Target: N-acetyltransferase domain-containing protein from Pseudomonadota.

Target sequence: MNEPSPTVRDNVELSRYEMDIGSDVAFARYRREGATVTINHVETPAALRGQGVASRLMGGILETIRHNDEKVVAACSFARAYLADHPEHDDLRG

Starting minibinder: SDEEDEEELAREIEEALEELLELYKAFKKYGPKASRAERRRMKRRLRRRMRYLERFVKQLPGQDDAYNFIDMFKNSPAMKRLQ

Predicted starting complex, target first:
Amino acid sequence: MNEPSPTVRDNVELSRYEMDIGSDVAFARYRREGATVTINHVETPAALRGQGVASRLMGGILETIRHNDEKVVAACSFARAYLADHPEHDDLRG
Amino acid sequence: SDEEDEEELAREIEEALEELLELYKAFKKYGPKASRAERRRMKRRLRRRMRYLERFVKQLPGQDDAYNFIDMFKNSPAMKRLQ
Repeated sequence: MNEPSPTVRDNVELSRYEMDIGSDVAFARYRREGATVTINHVETPAALRGQGVASRLMGGILETIRHNDEKVVAACSFARAYLADHPEHDDLRG
Repeated sequence: SDEEDEEELAREIEEALEELLELYKAFKKYGPKASRAERRRMKRRLRRRMRYLERFVKQLPGQDDAYNFIDMFKNSPAMKRLQ
């Protein structure tokens, strides 16, 4: 039995998507221009490295963007790599 | 100075990340068409470069992109599968 993935929330005040993992928070900073969200930084708590947290966060972000009928631009190396590894999201590219 | 050395290392890490990303993209695009032996060689090359990068990344703060990519790479089903 797998635990459900934590929910990704949009912290508009800080311009970042957030995901709680226990008492830690992983986040991705963005810039929003109209309906296009540019992801420019993804940060994972050091204690959680090696557990796929950044990828889970990115997956949740892309589902949120899809649900909101928005587009995404990857502006950091990790985000670019994630999109390259997940062509099912090519339709979201801004 | 130490600050200039760290900036140079950070730039070298970023350049290595871009190279590794291009190799990974090529593996994803052309790997399914390659023989099993060729895929294993590509995987070994990717793993070797990732391990060298990982050693350098430990020496600098603020390398979230590199850590996140390495983590994604290590957990990738394509990289974990036996031939």

All structures and outcomes here were computed, and none was confirmed by experiment.

The first candidate put alanine in place of Asp65, which sat in binder helix 3, touched target Cys76 and hydrogen-bonded to the backbone of target Ser77 and Phe78. Predicted binding fell far below that of the start. The binder could no longer be placed reliably, suggesting that the carboxylate anchored it to that backbone.

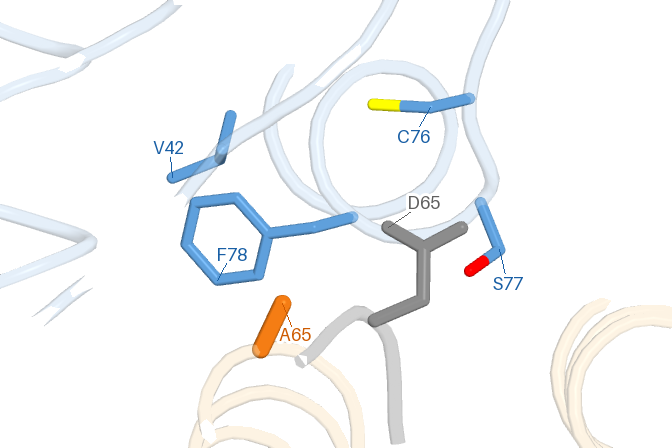
Alanine in place of Asp65, with the old side chain gray, the new one orange and target Val42, Cys76, Ser77 and Phe78 blue. In every panel, a dashed line is a polar contact in that particular model; some don't hold up in repeat predictions, and the text doesn't count them.

Next came isoleucine in place of Phe69, a helix 3 residue resting on target Ala81. The takeaway was a large predicted gain, making this the current lead. Ile69 reached target Ser77 and Phe78 as well, although helix 1 lost some contacts. In this setting, a compact branched side chain probably fitted better than the ring.

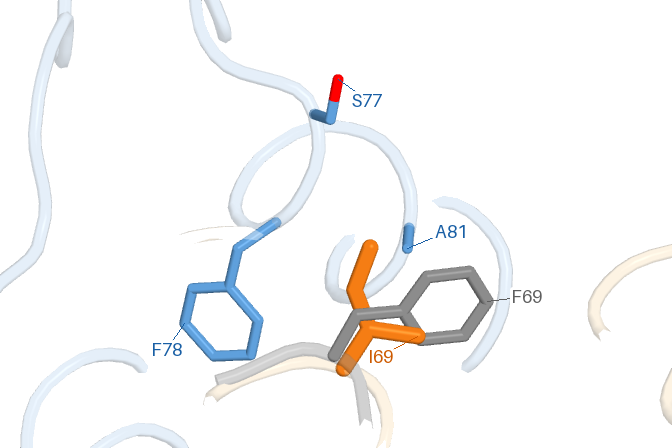
Isoleucine in place of Phe69, beside target Ser77, Phe78 and Ala81.

Tryptophan in place of Leu21, which grazed target Ala81 from helix 1, was paired with glutamate in place of Tyr67, which lay against target Arg49. The pair neither helped nor hurt modelled binding and was set aside. Trp21 covered target Ala81 and Ala84, and Glu67 formed a salt bridge with Arg49. Binder Asn68 lost its hydrogen bond to target Thr44, perhaps offsetting these gains.

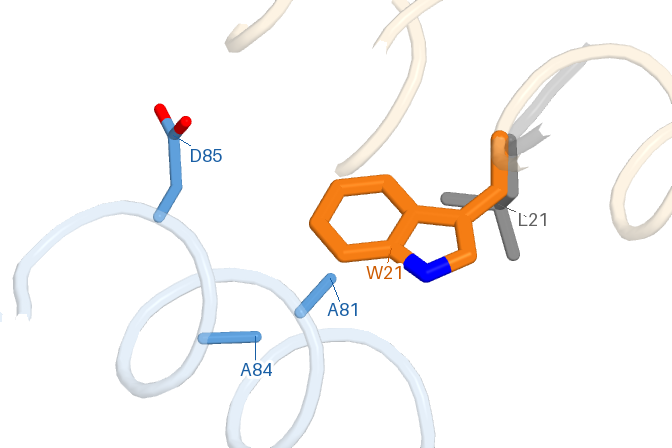
Tryptophan in place of Leu21, beside target Ala81, Ala84 and Asp85.

Asparagine in place of Tyr24, which hydrogen-bonded to target Asp85, came with leucine in place of Asn68, which bonded to target Thr44 and the Val42 backbone. Per the model, binding moved downward from the current lead. Asn24 kept the bond but lost the ring's packing, while Leu68 touched target Val42, Ala54 and Phe78 without hydrogen bonds. Either loss could have been responsible.

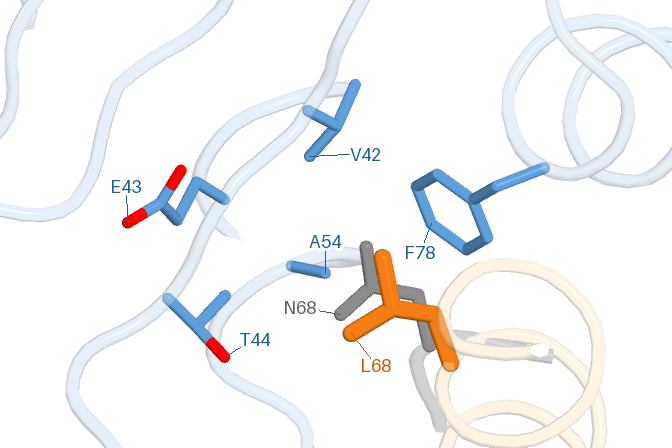
Leucine in place of Asn68, among target Val42, Thr44, Ala54 and Phe78.

Phenylalanine went in place of Lys25, a helix 1 residue then without a stable target contact. Predicted binding improved, and the edit joined the current lead. The ring lay on target Ala84 and Asp85, probably burying surface that the flexible lysine left open, and binder Lys28 gained a hydrogen bond to the Asp85 backbone.

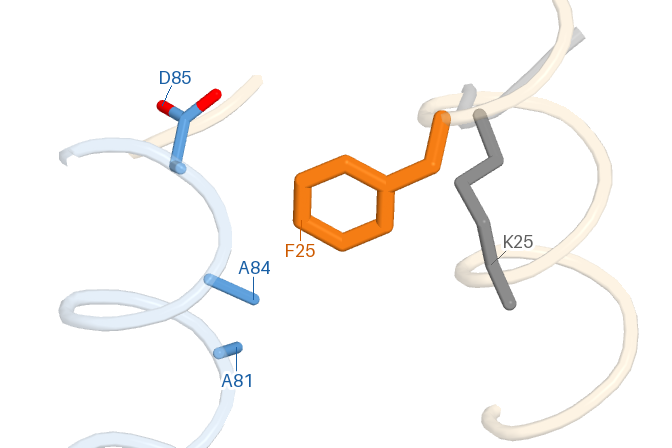
Phenylalanine in place of Lys25, beside target Ala81, Ala84 and Asp85.

Leucine in place of Asn68, the partner of target Val42 and Thr44, was combined with asparagine in place of Asp71, which touched target Gly50 and bonded to the Gly52 backbone. The combination badly hurt computed binding. Both positions lost their hydrogen bonds, and Asn71 only brushed Gly50. Helix 3 likely relied on these polar attachments, though their shares could not be separated.

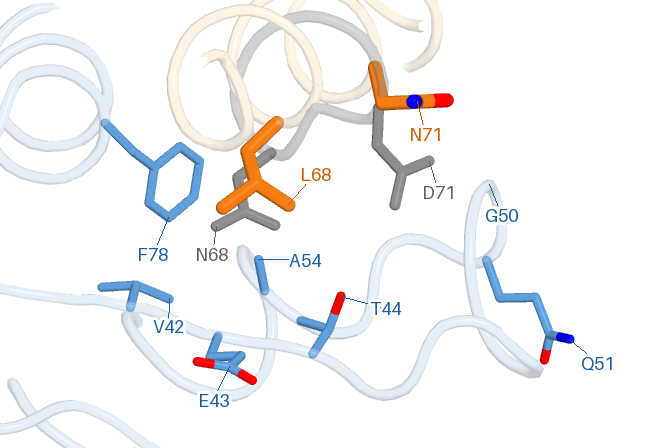
Leucine in place of Asn68 and asparagine in place of Asp71, near target Val42, Thr44 and Gly50.

Proline in place of Arg36 altered a helix 2 position with no lasting target contact. Modelled binding moved neither up nor down, and the edit was not kept. Proline made no contact either, consistent with a site outside the interface.

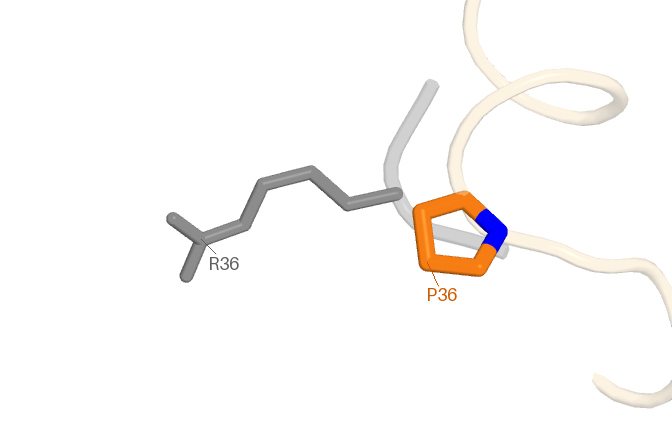
Proline in place of Arg36, with no target residue close enough to draw.

Tyrosine in place of Phe25 added a hydroxyl to the ring lying on target Ala84 and Asp85. The result was a steep deterioration in predicted binding. Tyr25 bonded to the target Ala81 backbone and kept Ala84 but left Asp85. Accommodating the hydroxyl may have pulled the ring from its preferred seat.

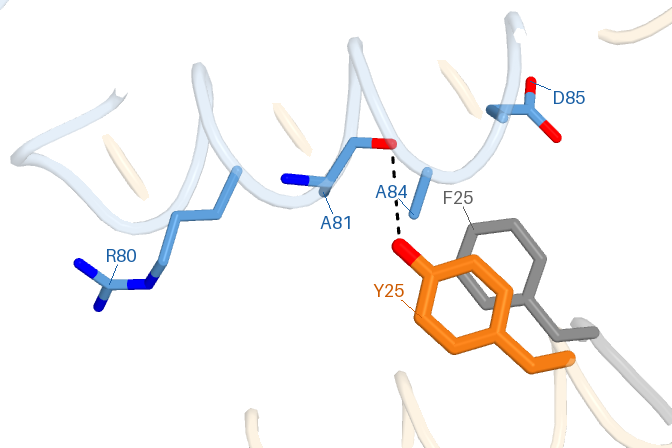
Tyrosine in place of Phe25, beside target Arg80, Ala81, Ala84 and Asp85.

Isoleucine in place of Phe25 was evaluated at the same patch and hurt predicted binding. It scarcely reached target Ala84 and Asp85, so hydrophobicity without the ring's length and flat face seemed insufficient.

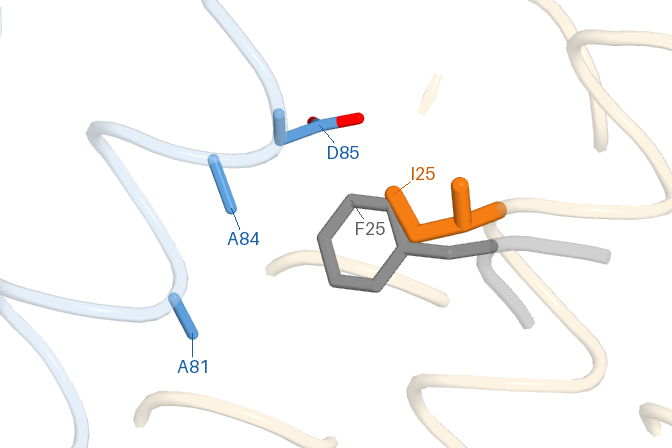
Isoleucine in place of Phe25, beside target Ala81, Ala84 and Asp85.

Histidine in place of Asp71, at the target's Gly50 to Gly52 loop, accompanied tryptophan in place of Met72, which nestled against target Phe78, Ala81 and Tyr82. Per the model, binding dropped far below the current lead. No dependable bound arrangement emerged. Two bulky rings may have crowded the interface, but neither could be blamed alone.

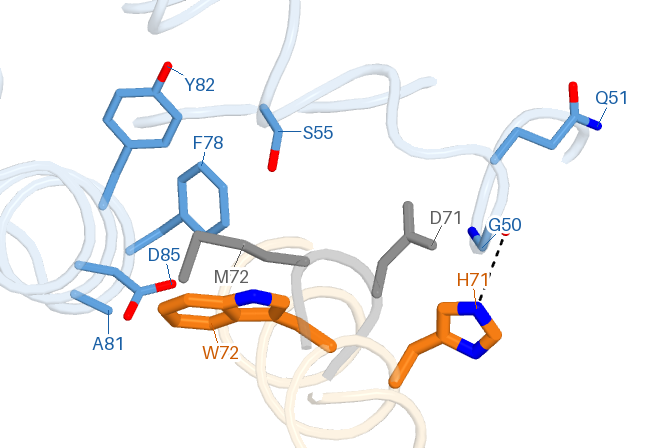
Histidine in place of Asp71 and tryptophan in place of Met72, near target Gly50, Phe78 and Tyr82.

Proline in place of Asp65 and leucine in place of Asn68 changed the residues bonded to target Ser77 and Phe78, and to Val42 and Thr44, respectively. Predicted binding deteriorated sharply. Pro65 touched only Ser77, and Leu68 offered only packing. Neither side chain could hydrogen-bond, a likely cause of the decline.

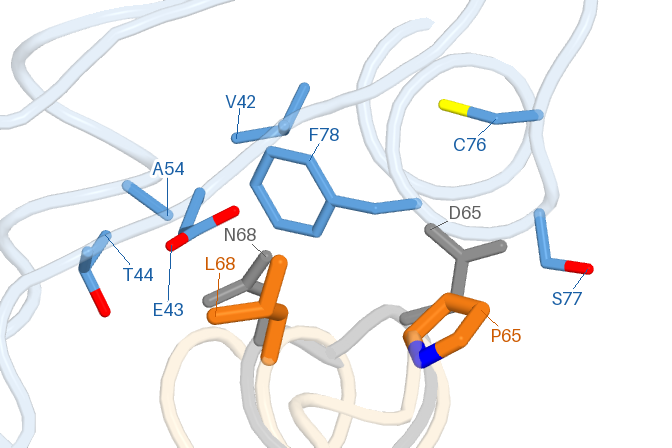
Proline in place of Asp65 and leucine in place of Asn68, near target Val42, Thr44, Ser77 and Phe78.

Glutamate went in place of Asn75, which skimmed target Gly50, Gln51 and Gly52 from helix 3. It neither helped nor hurt computed binding and was dropped. Glu75 merely brushed the two glycines, apparently finding no partner for its charge.

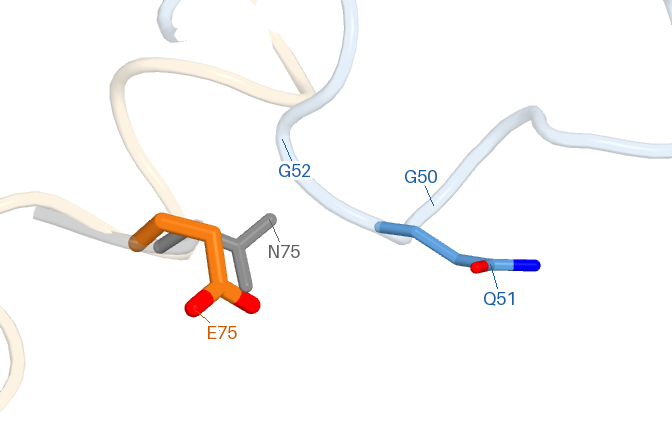
Glutamate in place of Asn75, beside target Gly50, Gln51 and Gly52.

Glutamine in place of Asn75 lengthened the amide beside that same loop. Modelled binding stayed level, and the current lead stood. Gln75 bonded to the target Gly50 backbone, and binder Tyr67 to target Arg49, but such bonds may have done little more than replace bonds to water.

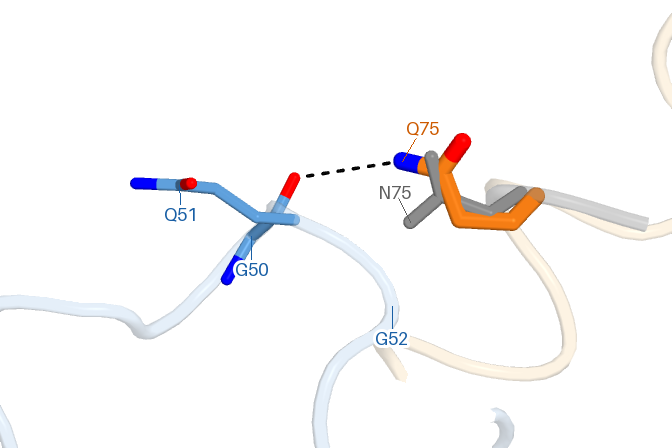
Glutamine in place of Asn75, beside target Gly50, Gln51 and Gly52.

Arginine in place of Gln59, off the interface in helix 2, came with glutamate in place of Asp64, which touched target His41 and the like-charged Glu43. Predicted binding held steady, and neither edit was kept. Arg59 made no stable contact, while Glu64 touched His41 and stayed near Glu43, presumably preserving any repulsion.

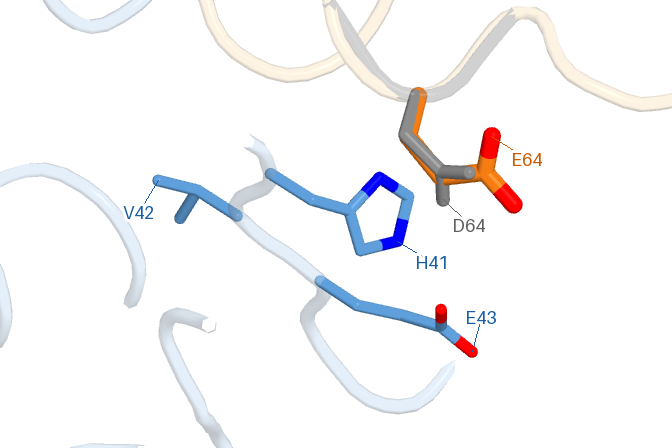
Glutamate in place of Asp64, beside target His41, Val42 and Glu43.

Alanine in place of Val57 and isoleucine in place of Phe73 changed residues in helices 2 and 3 that had no persistent target contact. Together they helped predicted binding and entered the current lead. Neither new residue engaged the target, but binder Leu21 settled on target Ala81 and binder Met72 reached target Asp85. The smaller side chains may have let the helices shift, though neither edit was tested alone.

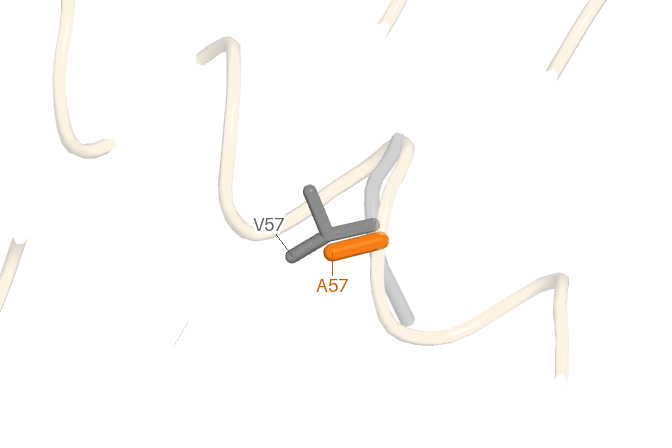
Alanine in place of Val57, with no target residue close enough to draw.

Tyrosine in place of Asp64 removed the negative charge beside target His41 and Glu43. Per the model, binding moved neither way, so aspartate stayed. Tyr64 touched both residues and hydrogen-bonded to Glu43, suggesting that the earlier repulsion had cost little.

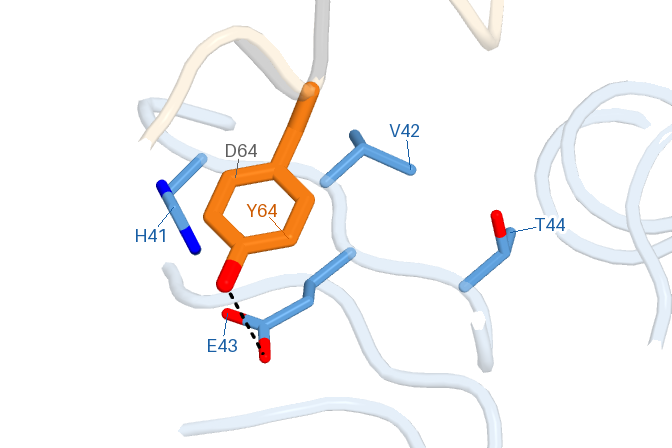
Tyrosine in place of Asp64, beside target His41 and Glu43.

Tyrosine in place of Leu17, a helix 1 residue by then out of regular contact, was paired with phenylalanine in place of Ile69, which sat against target Ser77, Phe78 and Ala81. Predicted binding held steady, leaving the current lead unchanged. Phe69 kept only Ala81, while Tyr17 lay on Ser77 and bonded to its backbone, possibly compensating.

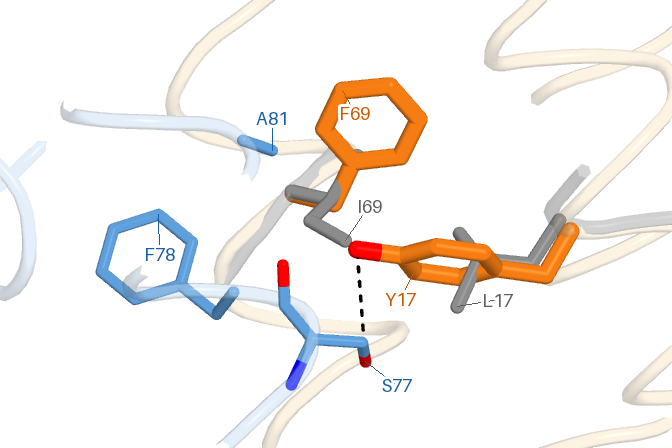
Tyrosine in place of Leu17 and phenylalanine in place of Ile69, beside target Ser77, Phe78 and Ala81.

Threonine went in place of Asn75, which now bonded to the target Gly50 backbone. It neither helped nor hurt modelled binding and was not retained. Thr75 touched target Gly52, while binder Asp71 traded its backbone bonds to target Gln51 and Gly52 for contact with target Arg49. This loop seemed to accept more than one arrangement.

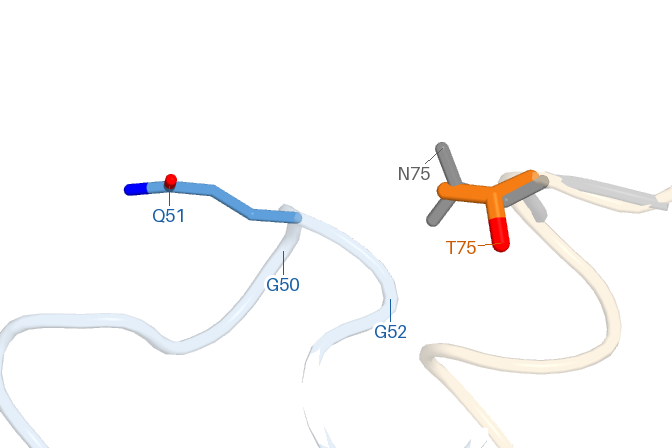
Threonine in place of Asn75, beside target Gly50, Gln51 and Gly52.

Serine in place of Ile69, at target Ser77, Phe78 and Ala81, came with tyrosine in place of Ser76, a binder loop residue without stable target contact. The takeaway was unchanged predicted binding, and neither edit was adopted. Ser69 only grazed Phe78 and Tyr76 found no partner, so the contacts did not explain why the lost packing was tolerated.

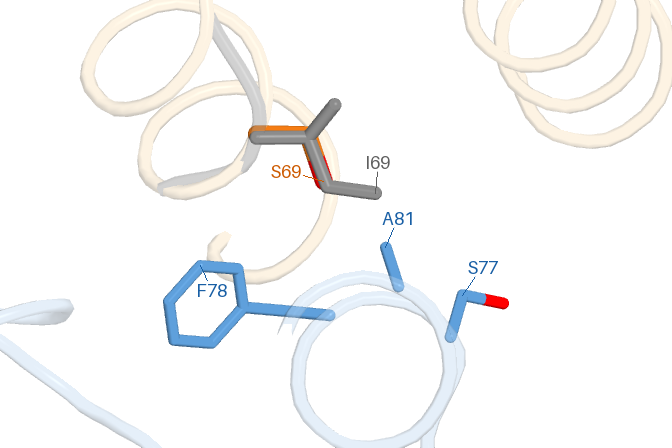
Serine in place of Ile69, beside target Ser77, Phe78 and Ala81.

The best candidate overall carried Phe25, Ala57, Ile69 and Ile73. Its interface was confidently modelled, and its predicted binding ranked far above the start.

Final sequence: SDEEDEEELAREIEEALEELLELYFAFKKYGPKASRAERRRMKRRLRRRMRYLERFAKQLPGQDDAYNIIDMIKNSPAMKRLQ

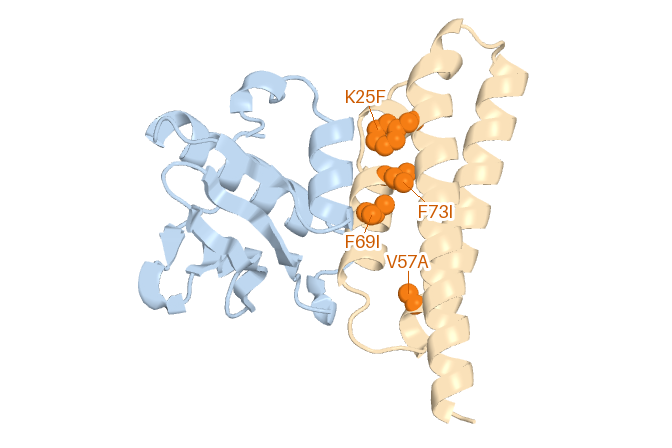
The final complex, with the target pale blue, the binder pale orange and side chains differing from the start as orange spheres.

The predictions favored short polar side chains on binder helix 3 that could bond to the target backbone. Asp65, against target Ser77 and Phe78, had the clearest support. Asn68, against target Val42 and Thr44, and Asp71, at the target's glycine loop, also appeared useful, though both were changed only in paired edits. The target helix from Ser77 to Asp85 favored hydrophobic cover from binder Phe25, Met72 and Ile69, with binder Tyr24 and Lys28 bonding to target Asp85. Isoleucine beat phenylalanine at binder position 69 as a single edit, although paired edits tolerated other residues there. Smaller residues at binder positions 57 and 73 helped jointly, probably indirectly.

The predictions disfavored alanine at binder position 65, tyrosine or isoleucine at 25, every pair containing leucine at 68, and bulky rings at 71 and 72 together. Extra polar contacts from binder positions 64, 67 and 75 brought no predicted gain.